# Editing a helical minibinder against a Nonomuraea ketosteroid isomerase family protein

The surface this binder covered was a stretch of β-sheet, largely hydrophobic in the middle and bordered by loops rich in polar and acidic residues. It belonged to a ketosteroid isomerase family protein from Nonomuraea, and the 70-residue minibinder lay across it with two helices.

Target sequence: MGEDYASEATQFIESYYSTFDTNFKDIGSMYRESSVLIYTENRIDGSGDPAVGVRSIVQKLQVIQSWSDKGIKHDIDLPIDVLPMANGSLLVVVQGEFIPSGELSLNFADTFVLMKDGGAYYIGYAIINMVDFILDD

Starting binder: SRRRNYRRQLEHSIGMESMILGELYGELEAAIEQGASEETIANIRKHIRLIIKIIKILTKQYIKVVKLDN

Structure prediction before any mutation:
């Protein structure tokens, strides 16, 4: 197995966070109607249930995108370790800092299961965790 | 309430991360039995460690939230 899946997943993930931070209107294209998002954050009242499908997922992600009126940024830790699973999906855990402009940064650890449809990756499952931990602590 | 919604979100996150962890242990067992490379096995083990760390953090938050509801 070459490094093609690792490079492809890394490009997808970098594109995902870049789109999230600078072109959020397109974020729904990374998901499908079968996609599931689980997001944990205690600042905003809302449903505790997973979001399913593009519209519901984008509504939930909007909470993060709107964290600061002055914008937000994800600084992701590189390199990204990518694990191909037996069913053909890619498991990716991304760690880094979430930086809302004018506010304190938060550590995050996002778990993605990337799936392929017609040669294009999409997010099958996303688990978004605002966490307070340091790599290799 | 906001706290009950957060508790439910934590339950779902822990549940899904735990299901992924179970799949990873299955992947690890299969890789060892098939004589996969040391790099392959190390990568599976690395992801197991990452998922366990996330579950531990979420579980600590869950316990705090449960105590506040009492």
């Amino acid at each position: 197995m070459g490094e093609d899946y690792a490079s492809e997943a890394t490009q997808f993930i970098e594109s995902y966070y870049s789109t999230f931070d600078t072109n959020f209107k397109d974020i729904g294209s990374m998901y499908r109607e079968s996609s599931v998002l689980i997001y944990t954050e205690n600042r905003i009242d809302g449903s505790g249930d997973p979001a399913v499908g593009v519209r519901s997922i984008v509504q939930k992600l909007q909470v993060i995108q709107s964290w600061s009126d002055k914008g937000i940024k994800h600084d992701i830790d590189l390199p990204i370790d990518v694990l191909p699973m037996a069913n053909g999906s890619l498991l990716v855990v991304v760690q880094g800092e979430f930086i809302p402009s004018g506010e304190l940064s938060l550590n995050f650890a996002d778990t993605f299961v990337l799936m392929k449809d017609g040669g294009a990756y999409y997010i099958g499952y996303a688990i978004i965790n605002m966490v307070d931990f340091i790599l290799d602590d | 309430s906001r706290r009950r919604n957060y508790r439910r979100q934590l339950e779902h996150s822990i549940g899904m991360e735990s299901m992924i962890l179970g799949e990873l242990y299955g992947e690890l067992e299969a890789a060892i039995e098939q004589g996969a490379s040391e790099e392959t096995i190390a990568n599976i083990r690395k992801h197991i460690r990452l998922i366990i760390k996330i579950i531990k953090i979420l579980t600590k938050q869950y316990i705090k939230v449960v105590k506040l509801d009492n």

Every gain, loss or tie below, like every structure, was computed rather than measured. Each variant was made from the best design so far and compared with it, and edited positions always refer to the binder.

## The sheet and its bordering loops

With H to S at position 12, predicted affinity fell. In helix 1, the histidine had rested against target I38 and P50, while serine reached only I38. Binder R8 also slipped off target G48, so serine was probably too short to support this loop.

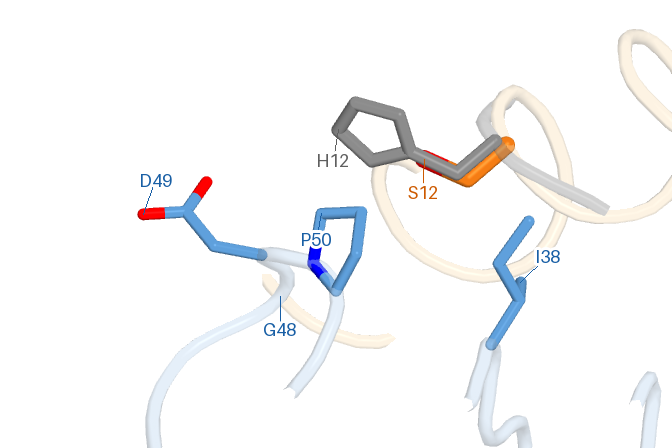
H to S at position 12, with the old side chain gray, the new one orange, and target I38, G48, D49 and P50 blue. These views use one predicted model apiece and draw its polar contacts as dashes; the text goes by what most predictions agree on, which may be fewer bonds.

For S to V at position 13 with L to H at position 58, computed binding strength seemed far lower. Valine settled against target I38, T40 and I127, which serine had only grazed. In helix 2, histidine replaced leucine's packing against target N129 with a hydrogen bond, and elsewhere binder E17 lost its hold on target T111. Either edit could have been responsible.

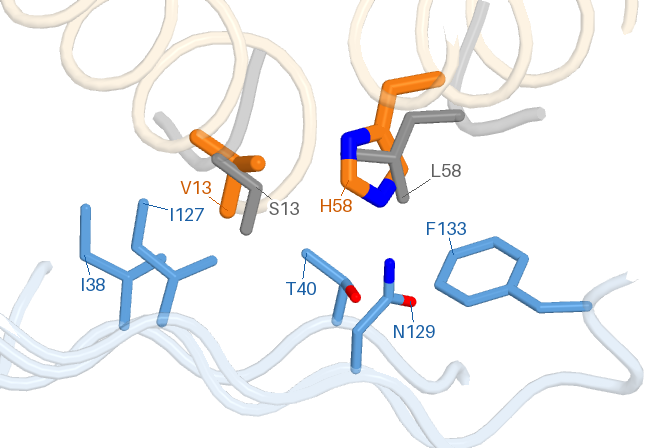
S to V at position 13 and L to H at position 58, with target I38, T40, I127 and N129.

Combining R to E at position 8 with I to V at position 20 was predicted to hurt badly. Glutamate all but lost arginine's contact with target G48, and it put a negative charge near target D49, a plausible source of repulsion. Valine still met target L91, though with less bulk to offer the sheet.

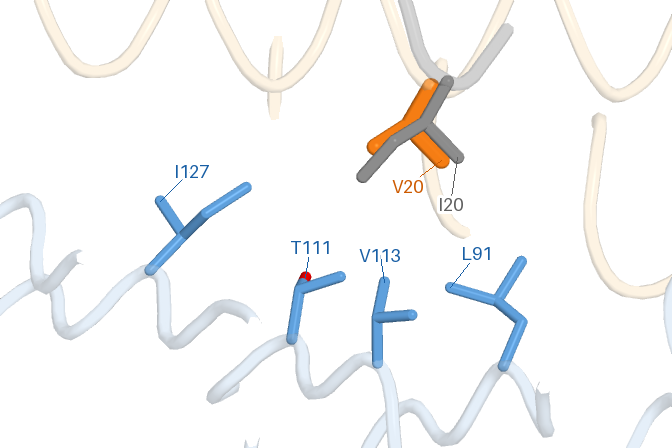
I to V at position 20, with target L91, T111, V113 and I127.

When Y to R at position 6 and N to R at position 43 were modeled together, the complex was destabilized. Binder Y6 had lain along target T40, E41 and N42. Arginine hydrogen-bonded to that stretch but packed only against N42. In helix 2, the new R43 stayed on target L83 and traded a bond to the target V82 backbone for one to target Y5. Added hydrogen bonds evidently did not guarantee a gain.

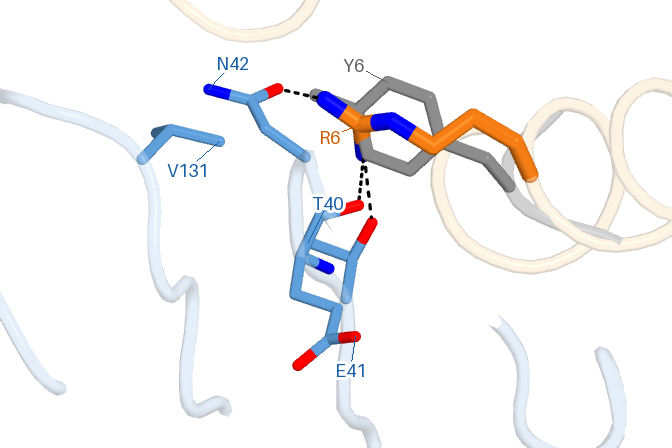
Y to R at position 6, with target T40, E41 and N42.

With L to H at position 58 alone, predicted affinity fell sharply. Leucine had leaned on target N129, but this variant could not be placed reliably, so its contacts were unknown. Histidine was damaging even without the position 13 edit, perhaps because a polar ring fitted leucine's space poorly.

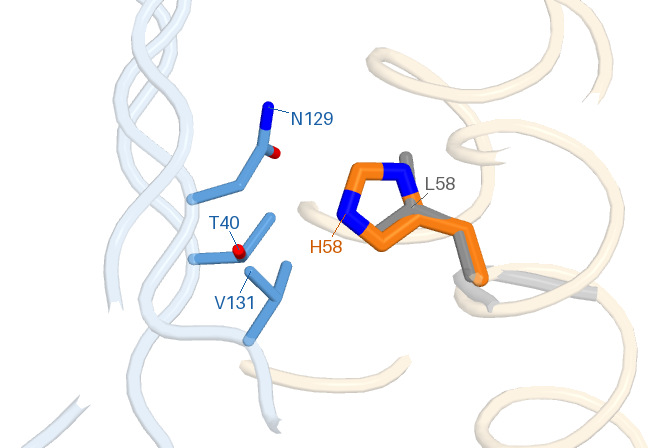
L to H at position 58, overlaid on the earlier design's pose, with target T40, N129 and V131.

Modeled binding looked much weaker for I to V at position 54 with L to Q at position 58. Valine touched target L135 instead of A109 on the sheet, and glutamine hydrogen-bonded to target N129 where leucine had packed. A polar bond to N129 again accompanied a loss, though the valine may have shared the blame.

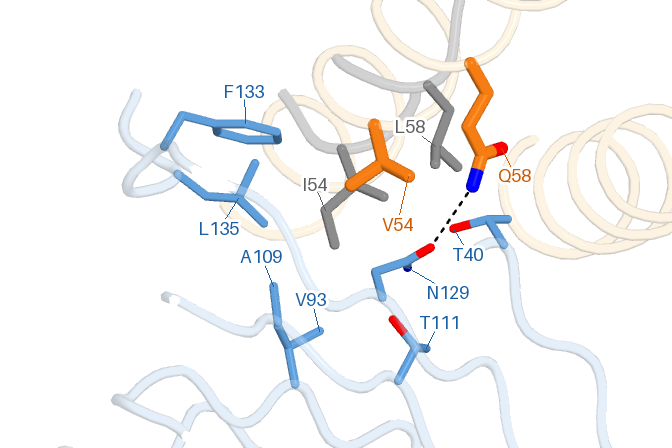
I to V at position 54 and L to Q at position 58, with target A109, N129 and L135.

Changing Y to P at position 6 seemed to hurt predicted binding. Proline kept contact with target N42 but gave up T40 and E41. Like arginine, it covered less of this edge than tyrosine had, and it may also have strained helix 1.

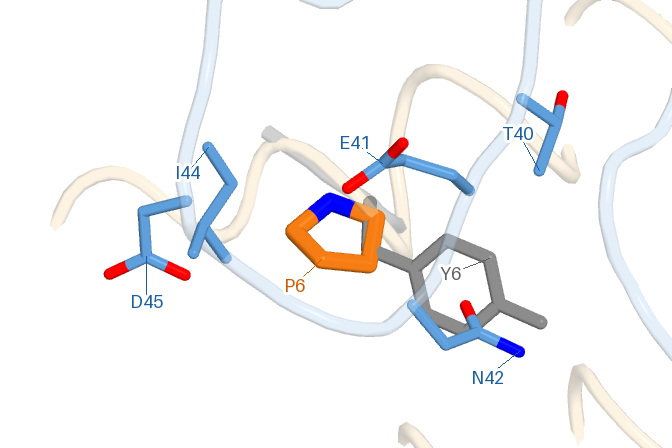
Y to P at position 6, with target T40, E41 and N42.

## The middle of the sheet

Modeling L to A at position 24 strongly destabilized the complex. Leucine had sat against target M85 and L91, whereas alanine merely brushed target L83. Binder N43 and K46 also lost contacts along target D81 to L83, suggesting that this helix 1 leucine helped seat helix 2 as well.

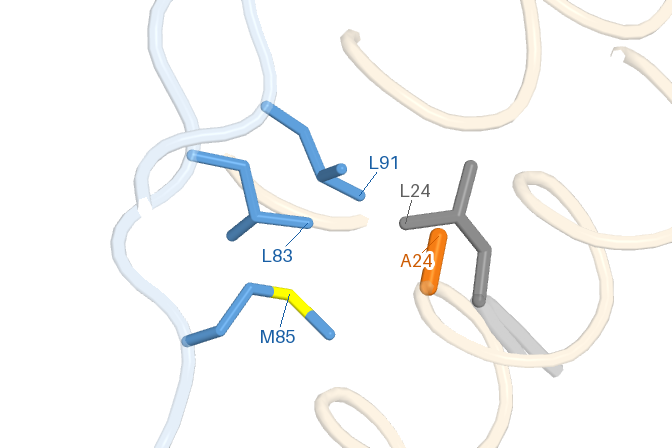
L to A at position 24, with target L83, M85 and L91.

For I to M at position 20, expected affinity dropped steeply. Methionine left target L91 for T111, V113 and I127, while binder E17 lost its packing against target T111 and binder L24 came off target M85. The longer chain apparently gained its reach at its neighbors' expense.

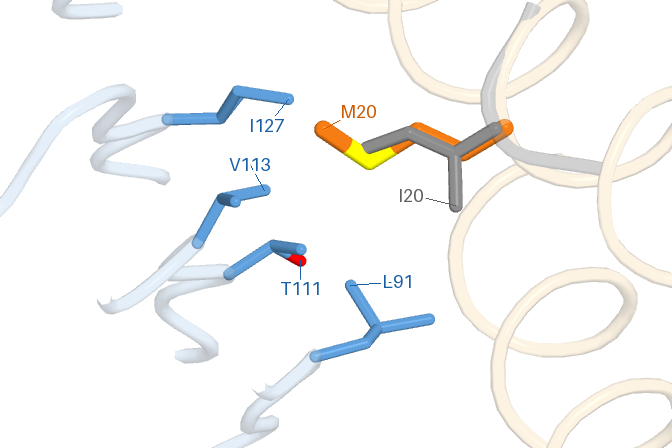
I to M at position 20, with target L91, T111, V113 and I127.

Computed binding strength seemed far lower with S to V at position 13 plus E to P at position 17. No dependable pose emerged. Serine had made only glancing contact, but glutamate had hydrogen-bonded to target T111 and packed against T111 and I127. Proline could not supply that bond and tends to break helices, making it a likely culprit, though it was not tested alone.

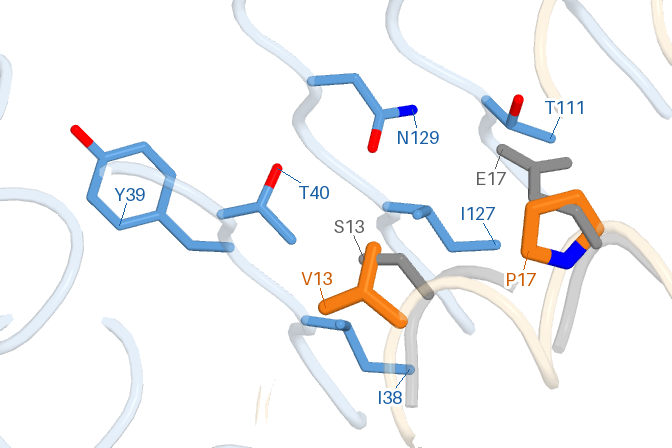
S to V at position 13 and E to P at position 17, overlaid on the earlier design's pose, with target I38, T111, I127 and N129.

Changing M to F at position 16 was predicted to help. Phenylalanine met the same target residues as methionine, I38, Y125 and I127, although binder H12 let go of target I38. A rigid aromatic ring probably filled this hydrophobic patch better than a flexible chain. This variant became the best design so far, and F16 was carried forward.

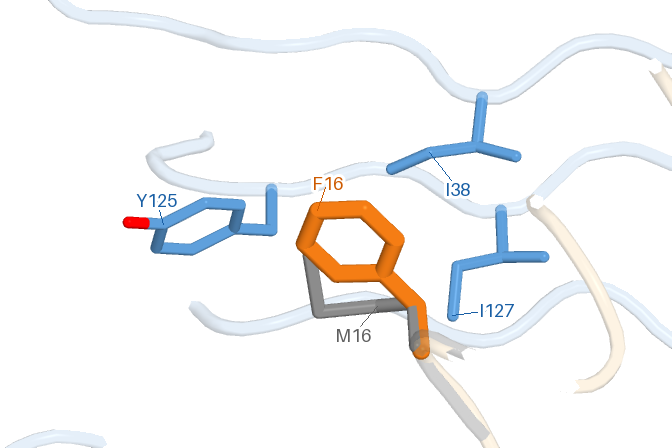
M to F at position 16, with target I38, Y125 and I127.

## Around the rim of the sheet

When Y to R at position 6 and H to I at position 47 were modeled, the complex was about as stable as before. Arginine kept only target N42 of tyrosine's partners. In helix 2, isoleucine stayed against target D81, V82 and L83, but lacked histidine's bond to the D81 backbone and its contact with target L91. These losses did not explain the tie, and neither edit was kept.

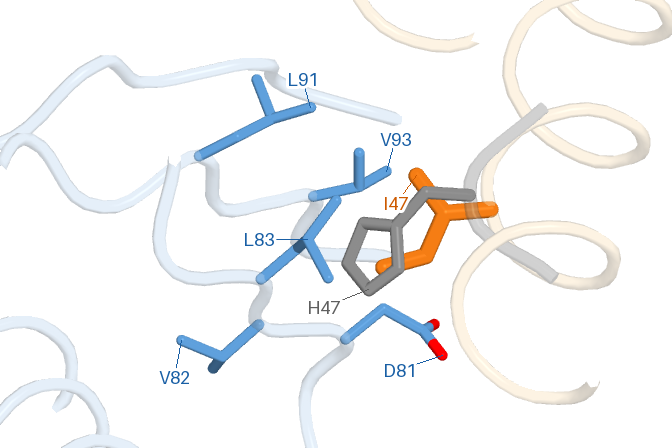
H to I at position 47, with target D81, V82, L83 and L91.

With E to S at position 17 and L to Y at position 58, predicted affinity fell a long way. Serine lost the hydrogen bond to target T111 and scarcely reached I127. Tyrosine spread beyond target N129 onto I127 and F133, but that wider coverage either failed to compensate or was itself a poor fit.

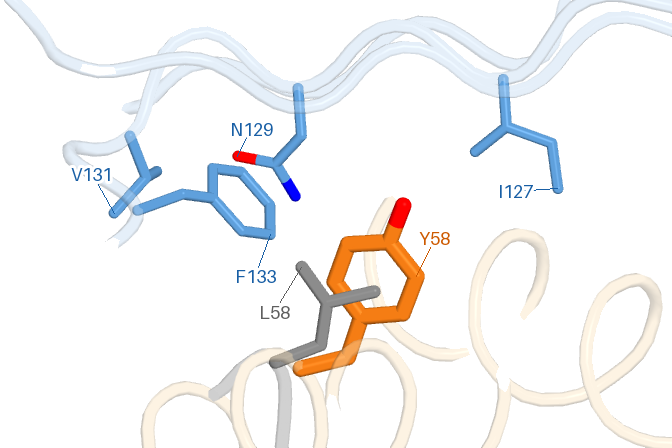
L to Y at position 58, with target I127, N129 and F133.

Modeled binding appeared much weaker for R to S at position 2 with Q to F at position 9. Binder R2 had bonded to the backbone of target R43 and packed against target R43 and D45, while serine only skimmed target N42. Phenylalanine lay against target I38, Y39 and T40 but lost glutamine's hydrogen bonds, including those to the target E41 and S47 backbones. Both edits thus stripped polar anchors from the start of helix 1.

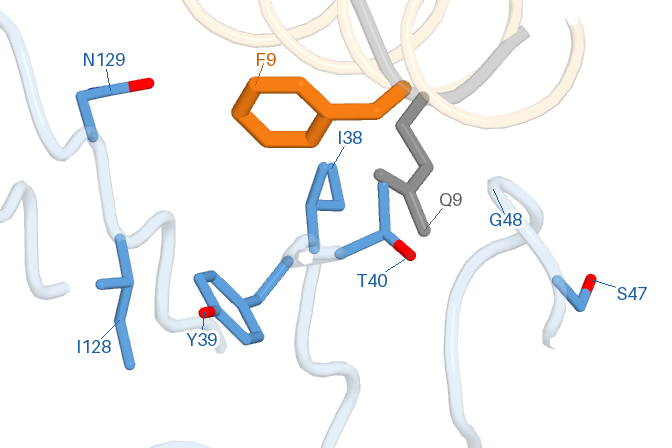
Q to F at position 9, with target I38, Y39, T40 and S47.

Pairing R to F at position 2 with I to Y at position 51 was predicted to hurt considerably. Phenylalanine ran along target N42 to D45 without arginine's hydrogen bond. Tyrosine pressed onto target L91, V93 and T111, where isoleucine had hardly reached the sheet. Binder E17, L24 and E27 all lost packing, so the larger helix 2 residue may have propped helix 1 away.

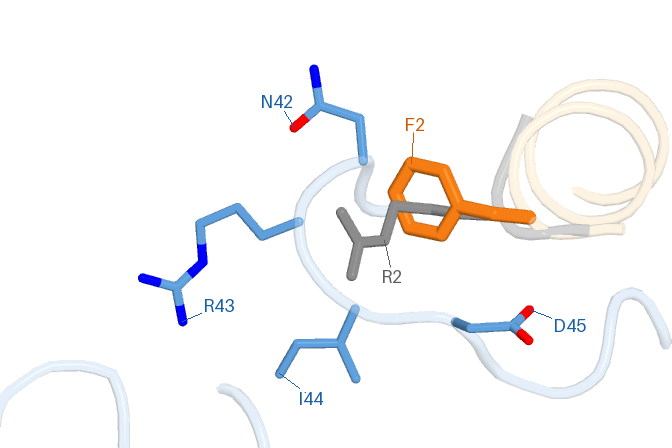
R to F at position 2, with target N42, R43, I44 and D45.

Modeling K to A at position 46 with L to M at position 58 destabilized the complex. Alanine removed the salt bridge to target D81 and made no lasting contact, and binder H47 lost its bond to the D81 backbone. Methionine kept target N129 and added F133. The loosened grip on D81 was a reasonable explanation, although the edits were not separated.

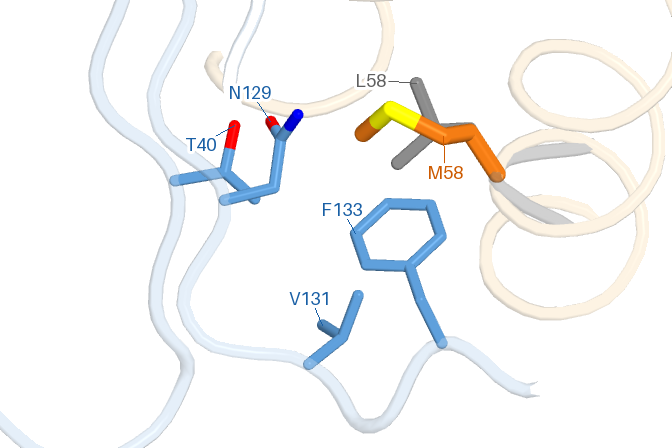
L to M at position 58, with target N129, V131 and F133.

With H to F at position 12 and N to R at position 43, predicted affinity rose. Histidine had by then been touching only target P50, while phenylalanine covered both G48 and P50, residues that offer good surfaces for a flat ring. Binder R43 hydrogen-bonded to target Y5, giving up asparagine's contacts with target V82 and L83. That arginine had also appeared in a losing pair, and neither edit was isolated, so the credit stayed shared. Both were kept.

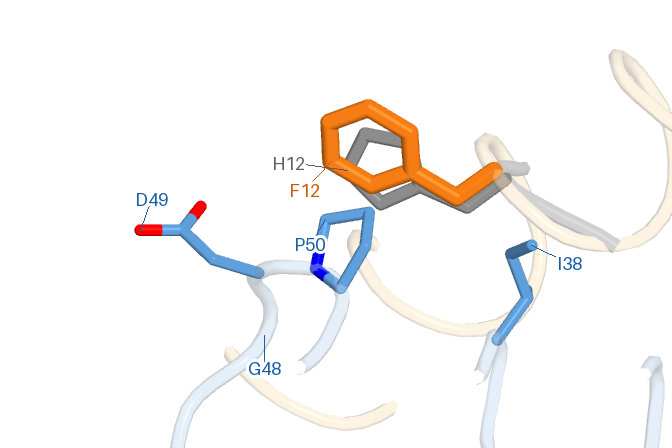
H to F at position 12, with target I38, G48, D49 and P50.

## The whole interface

The best design overall combined M to F at position 16, H to F at position 12 and N to R at position 43. It was predicted to bind far better than the start, with a confidently modeled interface.

Final binder: SRRRNYRRQLEFSIGFESMILGELYGELEAAIEQGASEETIARIRKHIRLIIKIIKILTKQYIKVVKLDN

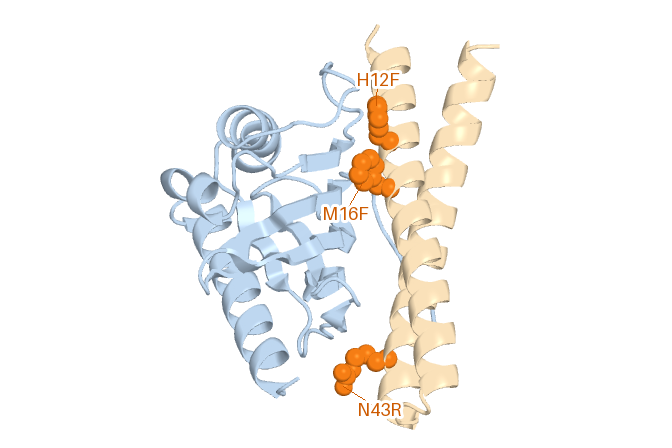
The final complex, with the target pale blue, the binder pale orange and the side chains that differ from the start as orange spheres.

Over the sheet, the predictions favored closely fitted hydrophobic side chains: phenylalanine at binder position 16 against target I38, Y125 and I127, isoleucine at 20 and leucine at 24 around target L91, and leucine at 58 beside target N129. At the rim, they favored phenylalanine at 12 over target G48 and P50, together with arginine at 43 reaching target Y5. Tyrosine at 6 was never bettered along target T40 to N42.

They also favored keeping the polar anchors, though that evidence came from paired edits: binder R2 and Q9 on the target loop from E41 to G48, binder E17 on target T111, and binder K46 on target D81. The edits to avoid, by these predictions, were prolines in helix 1, small residues at 12 or 24, reshaping the side chain at 20, and trading leucine's packing at 58 for a hydrogen bond.